# Shaping a Minibinder for FlhE

The target is FlhE, a flagellar protein from Chromohalobacter. Its binding site consists mainly of strands and neighboring loops, with exposed backbone, nonpolar patches and charges of both signs.

Target sequence: MAPFAKAVEAGSWAVTLPRGPLLTTPGRDERTAPLRPPEAHTVGDGHITRVSWRYVTKRPSDVRAWLCHPRRCVELATRRGGTRALQGLSAQGPFVLRFRRAASRNAPRAGVRIEDLQLIVNYR

Starting binder, 81 residues: DDAIQVPFNYEEGAPNIADIVNEFWDEFGDSDEGRAIIRQTLRELARLIRRLARAGASLKQQQRAMLRLARKWLRKLRAAQ

This is the structural model for those sequences.
């Protein structure tokens, strides 16, 4: 307990991938590279309070997505949202997003590109 | 592979760059044109931070400059609607 008022350091960091994974094979997971804060020293020992995400596909597509920290993965039910399921874990990540394209009767030859994927990590 | 990174914010509860970036996407991210402009804005923010860091600007100076530029772009995009 601090008897004198002192600002508690808190923060956020974000990564945006204009081009994310290309999902060619239905049912096969495709992953981003590990996503890390741009400057690890400023995050330090910070602990996640909330993580939010968004991504786009240009075609209507059934895509499942998961946000993975080394300790835990969370399925992302929507193309945009937020979760507290990783609260308390290291805000350093690294984070990996995994995507899986649903199987279809007439899967097109062209893949489904995940675009404008953004991860925002809030921490204190 | 061409990641665009947004620098951290240092104070809980204050407007932060990540929140402003989210506003860009919420308002303009549904069209190809809007997304292209947002990507350009993010690249400009990243270039600004690299320049300031090389010049020895403090983290607070970097943050203030980022917020100013992001807000300027947001105003311009809203006015163009």
């Amino acid at each position: 307990m601090a008897p004198f008022a002192k600002a508690v350091e808190a923060g956020s960091w974000a990564v945006t991938l204009p081009r994310g994974p290309l999902l060619t094979t239905p049912g096969r997971d495709e992953r981003t590279a590990p996503l890390r804060p741009p400057e690890a020293h400023t995050v330090g020992d910070g602990h996640i309070t909330r993580v939010s995400w968004r991504y786009v596909t240009k075609r209507p597509s059934d895509v499942r997505a998961w946000l993975c920290h080394p300790r835990r993965c969370v399925e992302l039910a929507t193309r945009r949202g937020g979760t507290r399921a990783l609260q308390g874990l290291s805000a350093q990540g690294p984070f990996v997003l995994r995507f899986r394209r649903a199987a279809s009767r007439n899967a097109p030859r062209a893949g489904v590109r995940i675009e404008d994927l953004q991860l925002i990590v809030n921490y204190r | 592979d061409d990641a665009i990174q947004v620098p951290f914010n240092y104070e809980e509860g204050a407007p932060n760059i990540a929140d402003i970036v989210n506003e860009f996407w919420d308002e303009f991210g549904d069209s190809d044109e809007g997304r292209a402009i947002i990507r350009q804005t993010l690249r400009e923010l990243a270039r600004l931070i690299r320049r300031l860091a090389r010049a020895g600007a403090s983290l607070k100076q970097q943050q203030r400059a980022m917020l100013r530029l992001a807000r300027k772009w947001l105003r311009k995009l809203r006015a163009a609607q």

Every structure and binding outcome here comes from prediction, not measurement.

Initially, the binder's strand pairs with target Ala14 and Thr16, while its first two helices reach target Arg54, Arg80 and Asp116. Each design modifies the running best, and its substitutions carry forward only if it takes that place. Residues belong to the binder unless marked as the target's.

## Q5V and E11P

Problem: In the strand, Gln5 rests against target Val15 and Pro38, and Glu11 grazes target Ala10. What do valine and proline change?

Solution: The pair is predicted to be tolerated, without gain. Val5 keeps the same packing and Pro11 has no lasting contact, suggesting that neither original side chain is essential.

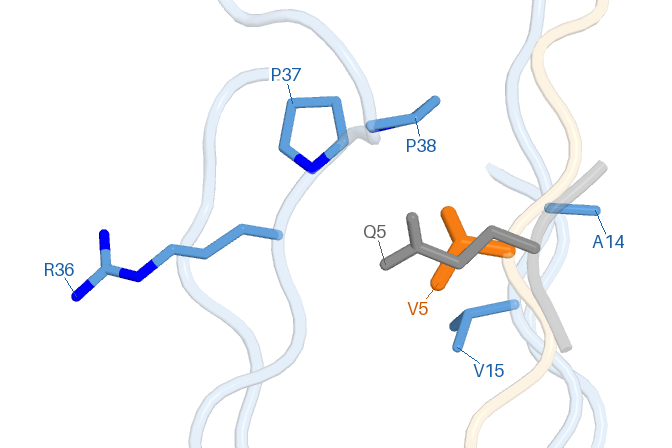
Q5V near target Val15 and Pro38, with the old side chain gray, the new one orange and target residues blue. Only one of the repeated predictions is pictured each time, with dashes for its possible hydrogen bonds; the description keeps to bonds found in a majority of the models.

## W25D and D32E

Problem: Trp25, in the first helix, lies against target Arg54, Asp116 and Gln118, hydrogen-bonding to the last. Asp32, in the second, brushes target Lys58. How do aspartate and glutamate compare?

Solution: This design outperforms the start in silico and becomes the running best. Asp25 forms salt bridges with target Arg54 and Arg80, while Glu32 has no steady partner. Asp30 also pairs with target Arg80, and Asn22 bonds to target Ser52. Here, complementary charges plausibly outweigh lost nonpolar packing, although neither substitution is tested alone.

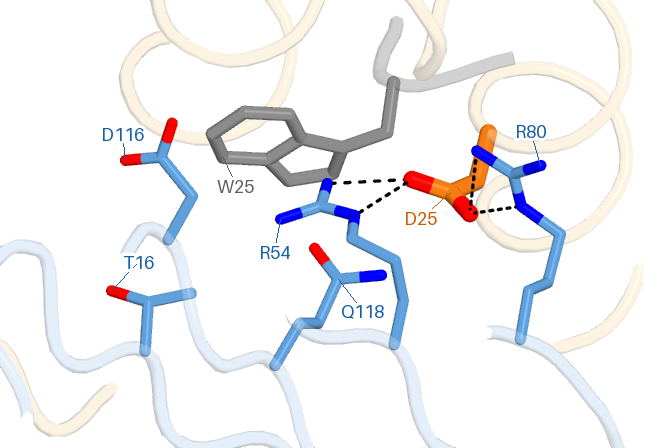
W25D beside target Arg54, Arg80, Asp116 and Gln118.

## A3M and G29T

Problem: Ala3 lightly touches target Val15 and Thr16, and the Gly29 backbone bonds to target Arg80. What happens when both loop residues grow?

Solution: The change is predicted to be severely damaging. No reliable pose emerges, so contacts cannot explain it. Possibly the loop needs glycine's backbone freedom.

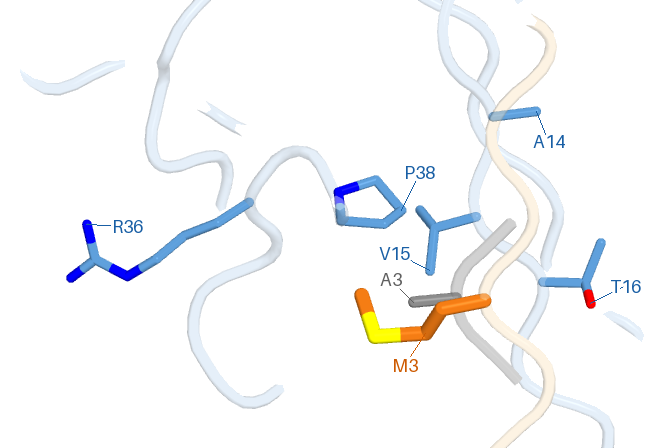
A3M near target Val15 and Thr16.

## N9H and D25R

Problem: Strand residue Asn9 skims target Ala10, Gly11, Thr42 and Tyr123, while Asp25 bridges target Arg54 and Arg80. What follows from histidine and a charge reversal?

Solution: The design underperforms badly in silico and cannot be placed confidently. Repulsion between Arg25 and the target arginines is a reasonable guess, though His9 may contribute.

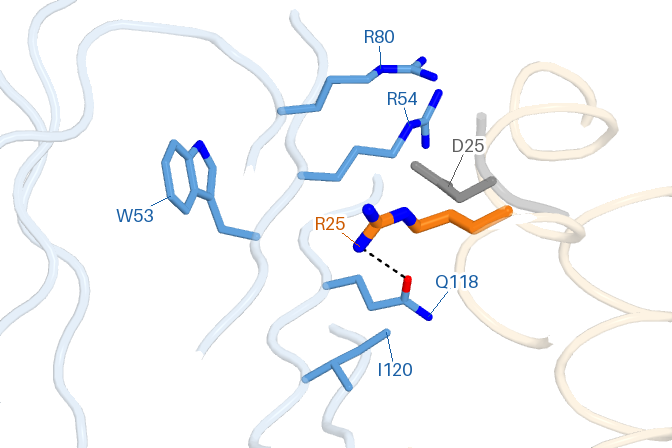
D25R beside target Arg54 and Arg80.

## D25E and L42F

Problem: Asp25 pairs with the same target arginines, and second-helix Leu42 grazes target Ala14, Thr16 and Gln118. How do larger residues of similar character fare?

Solution: Heavy damage is predicted, with no dependable pose. Glutamate's extra length might misplace the charge, or phenylalanine might crowd the interface.

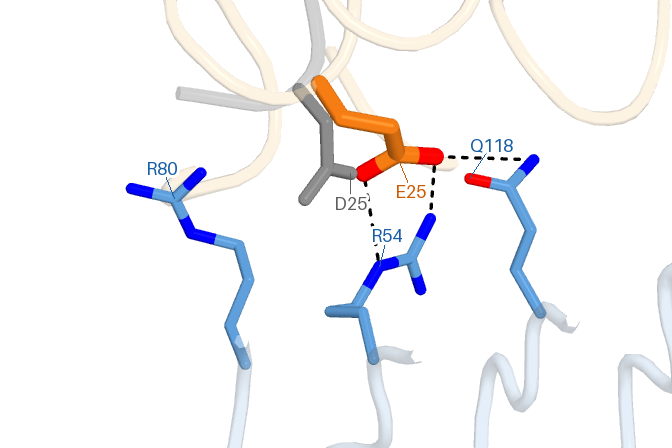
D25E near target Arg54, Arg80 and Gln118.

## Y10H and D25W

Problem: Tyr10, in the strand, just reaches target Ala10, while Asp25 holds its salt bridges. What does histidine do alongside a restored tryptophan?

Solution: In silico, the pair falls far behind. His10 contacts target Ala10 and Gly11, and Trp25 recovers its original contacts. However, the position 25 salt bridges disappear, Val21 leaves target Ile120, and Asn22 releases target Ser52. These losses may outweigh the packing in this setting.

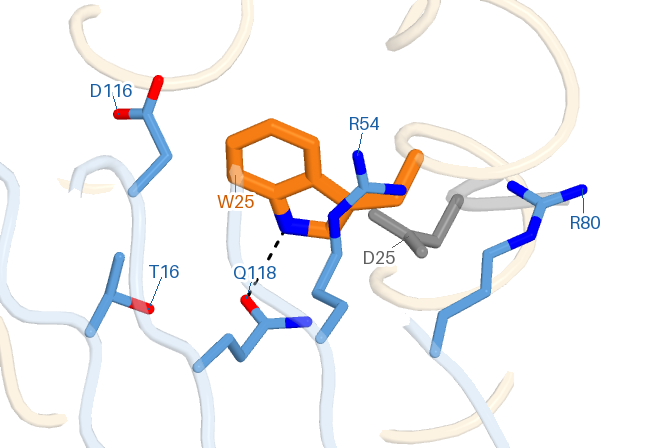
D25W among target Arg54, Arg80, Asp116 and Gln118.

## P7G and N9S

Problem: Pro7 brushes target Ser12, and Asn9 has only glancing contacts, including target Ala10 and Thr42. How does the strand respond to smaller residues?

Solution: The pair is predicted to be strongly advantageous and becomes part of the running best. Gly7 makes only light contacts, but Ser9 meets target Val8, and Tyr10 gains a backbone bond with target Glu9 plus bonding and packing with target Ser12. Proline restricts the backbone and lacks an amide hydrogen, so its removal may help the strands pair, though serine's share is unknown.

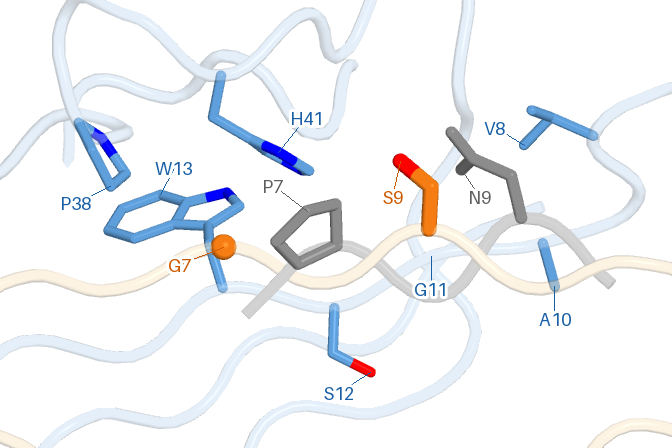
P7G and N9S along target Val8, Ala10, Ser12 and Trp13.

## D25W and W73Y

Problem: Asp25 still bridges target Arg54 and Arg80, while third-helix Trp73 has no stable target contact. What do tryptophan and tyrosine bring?

Solution: The design greatly underperforms in silico. Trp25 trades the salt bridges for its earlier contacts, and Tyr73 stays unengaged. Strand contacts with target Val8 and Glu9 are lost, and Glu32 sits near target Glu115 and Asp116. Reduced pairing and repulsion could both matter.

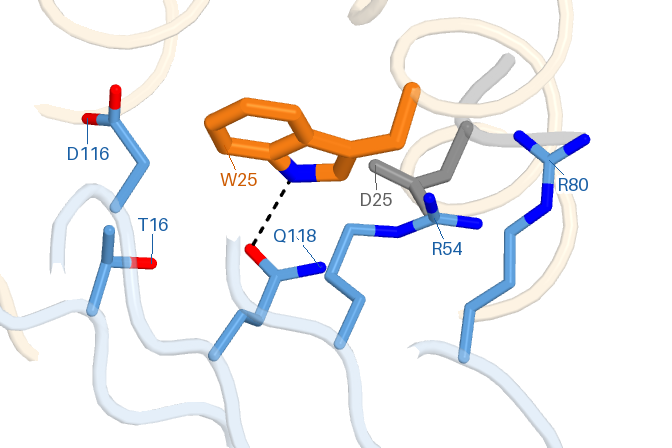
D25W near target Arg54, Arg80 and Asp116.

## F8Q, Y10L, E11T and E12D

Problem: Phe8 pairs with target Ser12, and Tyr10 engages target Glu9 through Ser12. Glu11 grazes target Lys6, Ala7 and Glu9, and loop residue Glu12 leans on the last. What if all four change?

Solution: The predicted damage is large. Gln8 and Leu10 retain backbone bonds to target Ser12 and Ala10 but lose the packing. Thr11 scarcely touches the target, and Asp12 disengages. The aromatic rings may supply support that backbone bonds cannot replace.

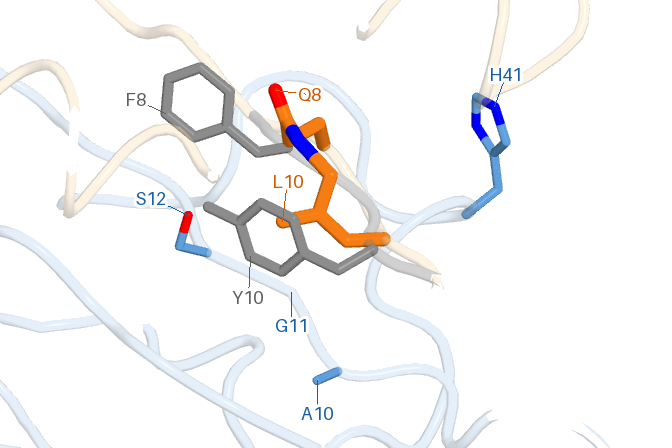
F8Q and Y10L beside target Ala10, Gly11 and Ser12.

## F8A, Y10I, N16S and N22L

Problem: Phe8 and Tyr10 line the target strand, loop residue Asn16 bonds to target Asn122, and first-helix Asn22 bonds to target Ser52. What comes of replacing these rings and amides?

Solution: The design trails by a wide margin in silico. Leu22 nestles against target Ser52 and Ile120, but Ile10 and Ser16 lose contact. The pose shifts, with Ala8 pairing to target Ala10 and Ile4 to target Ala14. This two-residue slip suggests that some of the replaced side chains keep the strands aligned.

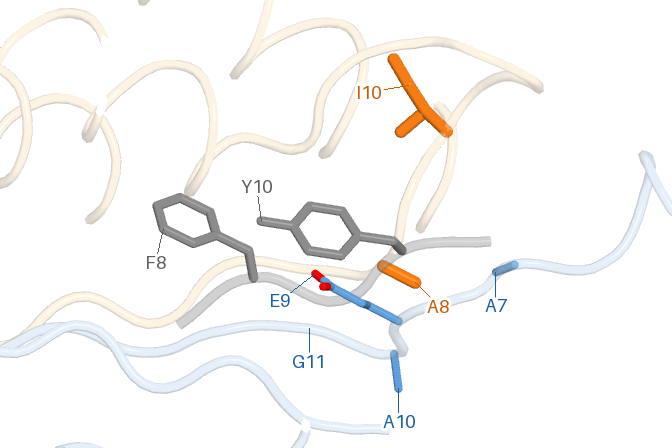
F8A and Y10I near target Glu9, Ala10 and Gly11, with the old binder overlaid on the new pose.

## E12Q and R35H

Problem: Glu12 touches target Glu9. Second-helix Arg35 lies against target Val56 and the similarly charged Arg54, and salt-bridges target Asp116. What is the effect of largely neutral replacements?

Solution: They are predicted to be highly damaging, leaving the pose uncertain. Histidine, shorter and mostly uncharged, probably cannot maintain the salt bridge, but Gln12 may also matter.

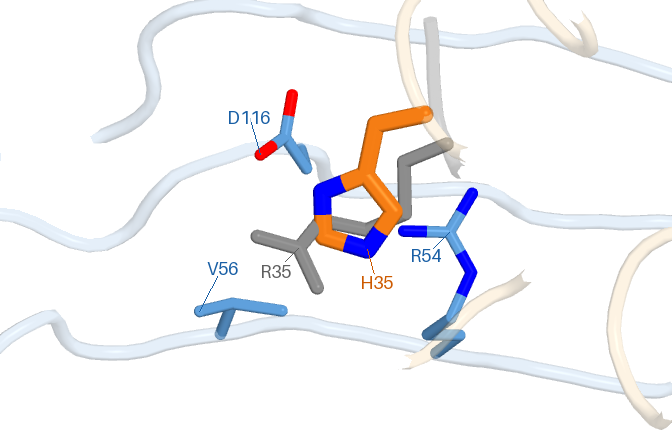
R35H beside target Arg54, Val56 and Asp116.

## S9N, A18L, D25W and A53R

Problem: Ser9 touches target Val8, and first-helix Ala18 skims target Ser12, Ile120 and Asn122. Asp25 bridges the target arginines, while second-helix Ala53 has no steady partner. How does enlarging all four play out?

Solution: The combination is predicted to be advantageous, giving a new running best. Asn9 hydrogen-bonds to target Tyr123 and the target Thr42 backbone. Leu18 covers nonpolar target Ala14 and Ile120, and Arg53 salt-bridges target Glu39. Trp25 again rests on target Arg54 and Asp116 and bonds to target Gln118. Since D25W also appears in two poor designs, its value may depend on context, or the other substitutions may offset its cost.

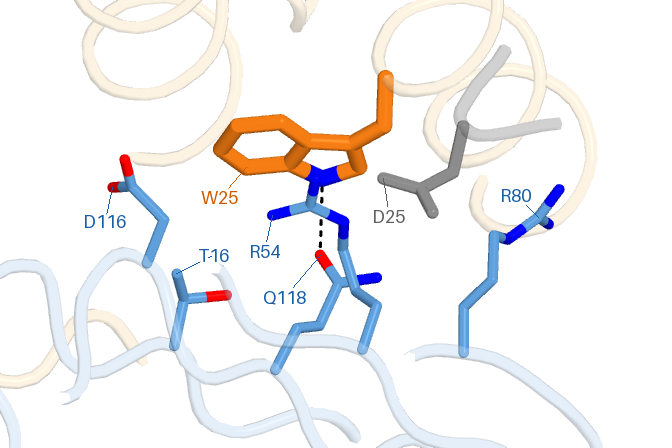
D25W facing target Arg54, Arg80, Asp116 and Gln118.

## I4T, Y10K, N22H and R35Q

Problem: Strand residues Ile4 and Tyr10 pair with target Thr16 and Ala10. Asn22 now bonds to target Gln118, and Arg35 bridges to target Asp116. What happens when strand and helices change together?

Solution: The design underperforms sharply in silico, without a trustworthy pose. Losing an aromatic ring and a salt-bridging charge could be responsible, but no single cause is isolated.

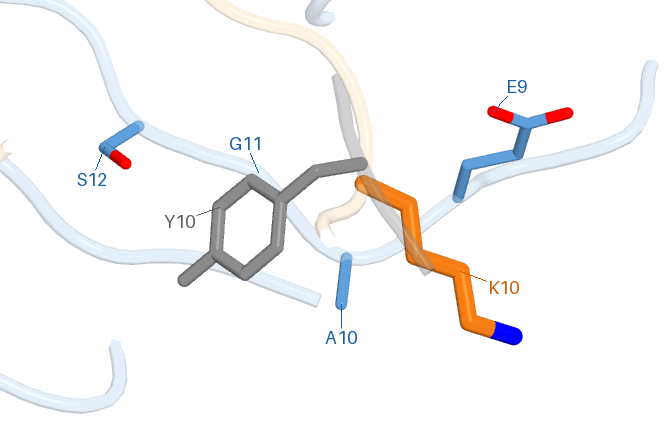
Y10K near target Glu9, Ala10, Gly11 and Ser12.

## L18F and E44Q

Problem: Leu18 sits on target Ala14 and Ile120, while second-helix Glu44 lacks a consistent contact. Do a ring and an amide make a difference?

Solution: The predicted outcome is about level. Phe18 additionally reaches target Ser12 and Trp13, Gln44 stays unengaged, and Val6 loses its packing with target Ala14. The patch seems to accept either hydrophobic residue.

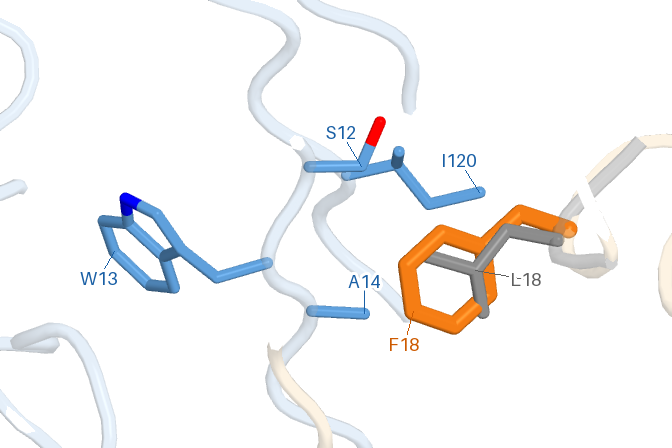
L18F against target Ser12, Trp13, Ala14 and Ile120.

## Q5H and R53K

Problem: Gln5 contacts target Val15 and Pro38 and bonds to the target Arg36 backbone. Arg53 pairs with target Glu39. How do histidine and lysine compare?

Solution: Together they are predicted to be tolerated, leaving the running best unchanged. His5 keeps the packing without the hydrogen bond, and Lys53 keeps the salt bridge, which suggests that packing and charge suffice here.

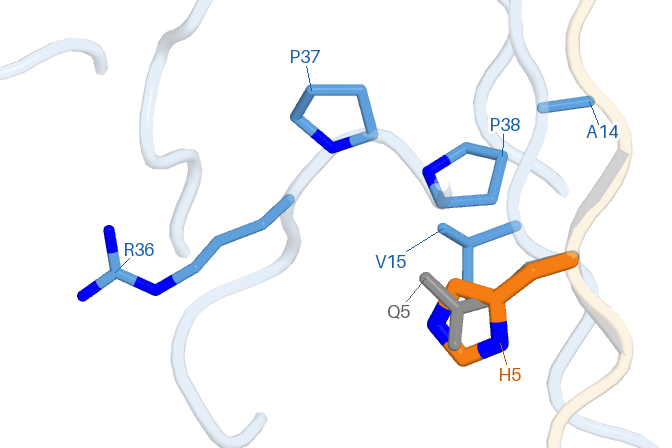
Q5H near target Val15, Arg36 and Pro38.

## N9Y, V21Q, W25T and D26E

Problem: Asn9 bonds to target Thr42 and Tyr123. In the first helix, Val21 grazes target Gln118, Trp25 covers target Arg54 and Asp116, and Asp26 salt-bridges target Arg80. Where do these substitutions lead?

Solution: The design underperforms in silico. Tyr9 keeps the bond to target Thr42 only, and Gln21 bonds to target Gln118 as Asn22 lets go. Thr25 retains just target Arg54, while Glu26 hardly reaches target Arg80. The new contacts apparently do not repay the losses.

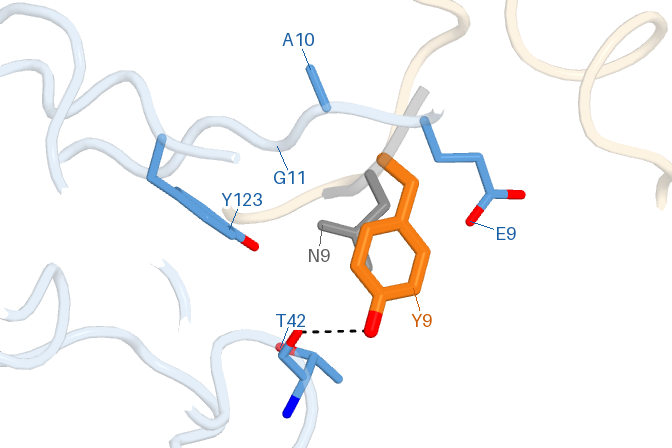
N9Y beside target Thr42 and Tyr123.

## Q5V, P15I, E32D and Q63H

Problem: Gln5 contacts target Val15, Arg36 and Pro38, and Glu32 lies near the like-charged target Glu115. Loop residue Pro15 and third-helix Gln63 have no regular partners. What does replacing them do?

Solution: The set is predicted to be neutral and is not kept. Val5 preserves the packing, and the others make no steady contact. Removing the close approach of two acids brings no evident benefit, so that repulsion may be minor.

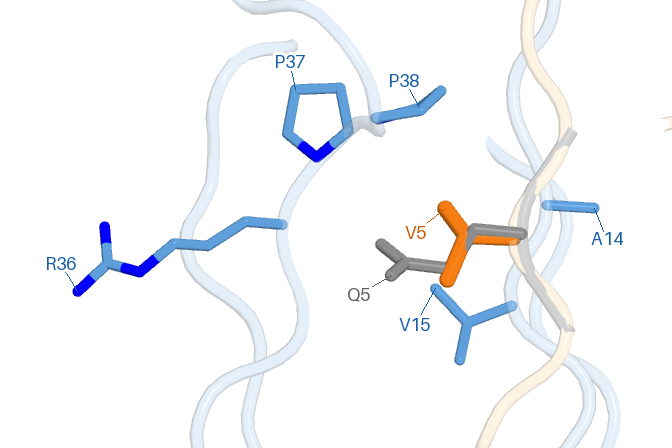
Q5V beside target Val15, Arg36 and Pro38.

## E12P and D26E

Problem: Glu12 pairs with the target Val8 backbone and touches target Ala10, while Asp26 salt-bridges target Arg80. How do proline and a longer acid fare?

Solution: The design roughly ties in silico. Pro12 rests against target Ala7 and Val8, and Glu26 against target Arg80. Packing may compensate for the missing backbone bond and salt bridge.

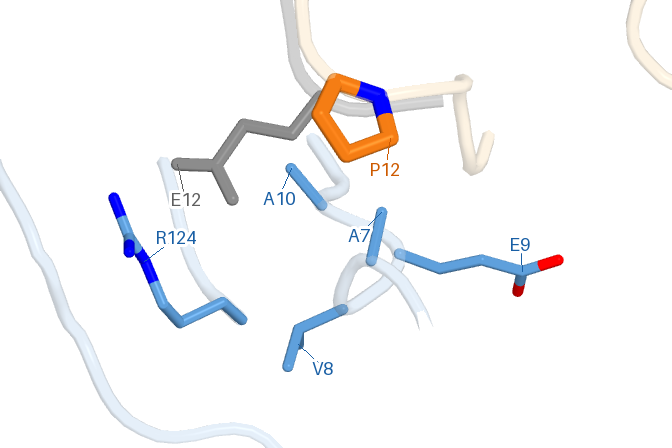
E12P near target Ala7, Val8 and Ala10.

## What FlhE wants from a binder

The overall best is the design made by S9N, A18L, D25W and A53R. It far outperforms the start in silico and has a confidently predicted interface. Because positions 9 and 25 revert, its net substitutions are P7G, A18L, D32E and A53R.

Final sequence: DDAIQVGFNYEEGAPNILDIVNEFWDEFGDSEEGRAIIRQTLRELARLIRRLRRAGASLKQQQRAMLRLARKWLRKLRAAQ

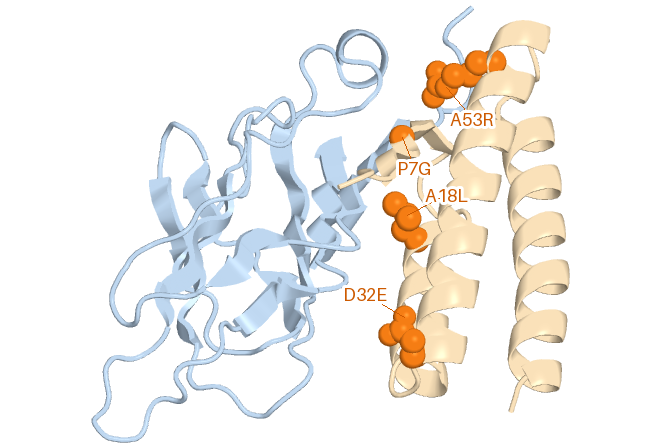
The final complex, with the target pale blue, the binder pale orange and side chains differing from the start as orange spheres.

The predictions favor backbone pairing from binder positions 4, 6, 8, 10 and 12 to target Thr16, Ala14, Ser12, Ala10 and Val8. The preferred strand has glycine at 7, aromatic rings at 8 and 10, and a small polar residue at 9. Position 5 accepts glutamine, valine or histidine.

On the helices, they favor leucine or phenylalanine at 18 for target Ala14 and Ile120, and hydrogen-bonding asparagine at 22. Arginines at 35 and 39 meet target Asp116, and a positive residue at 53 meets target Glu39. Position 25 can use aspartate's charge or tryptophan's broad surface, depending on the accompanying residues.

The predictions argue against stripping the strand's aromatic rings, replacing Arg35, or placing arginine at 25 opposite the target's arginines. These warnings all come from combined substitutions, so none is established for a single residue.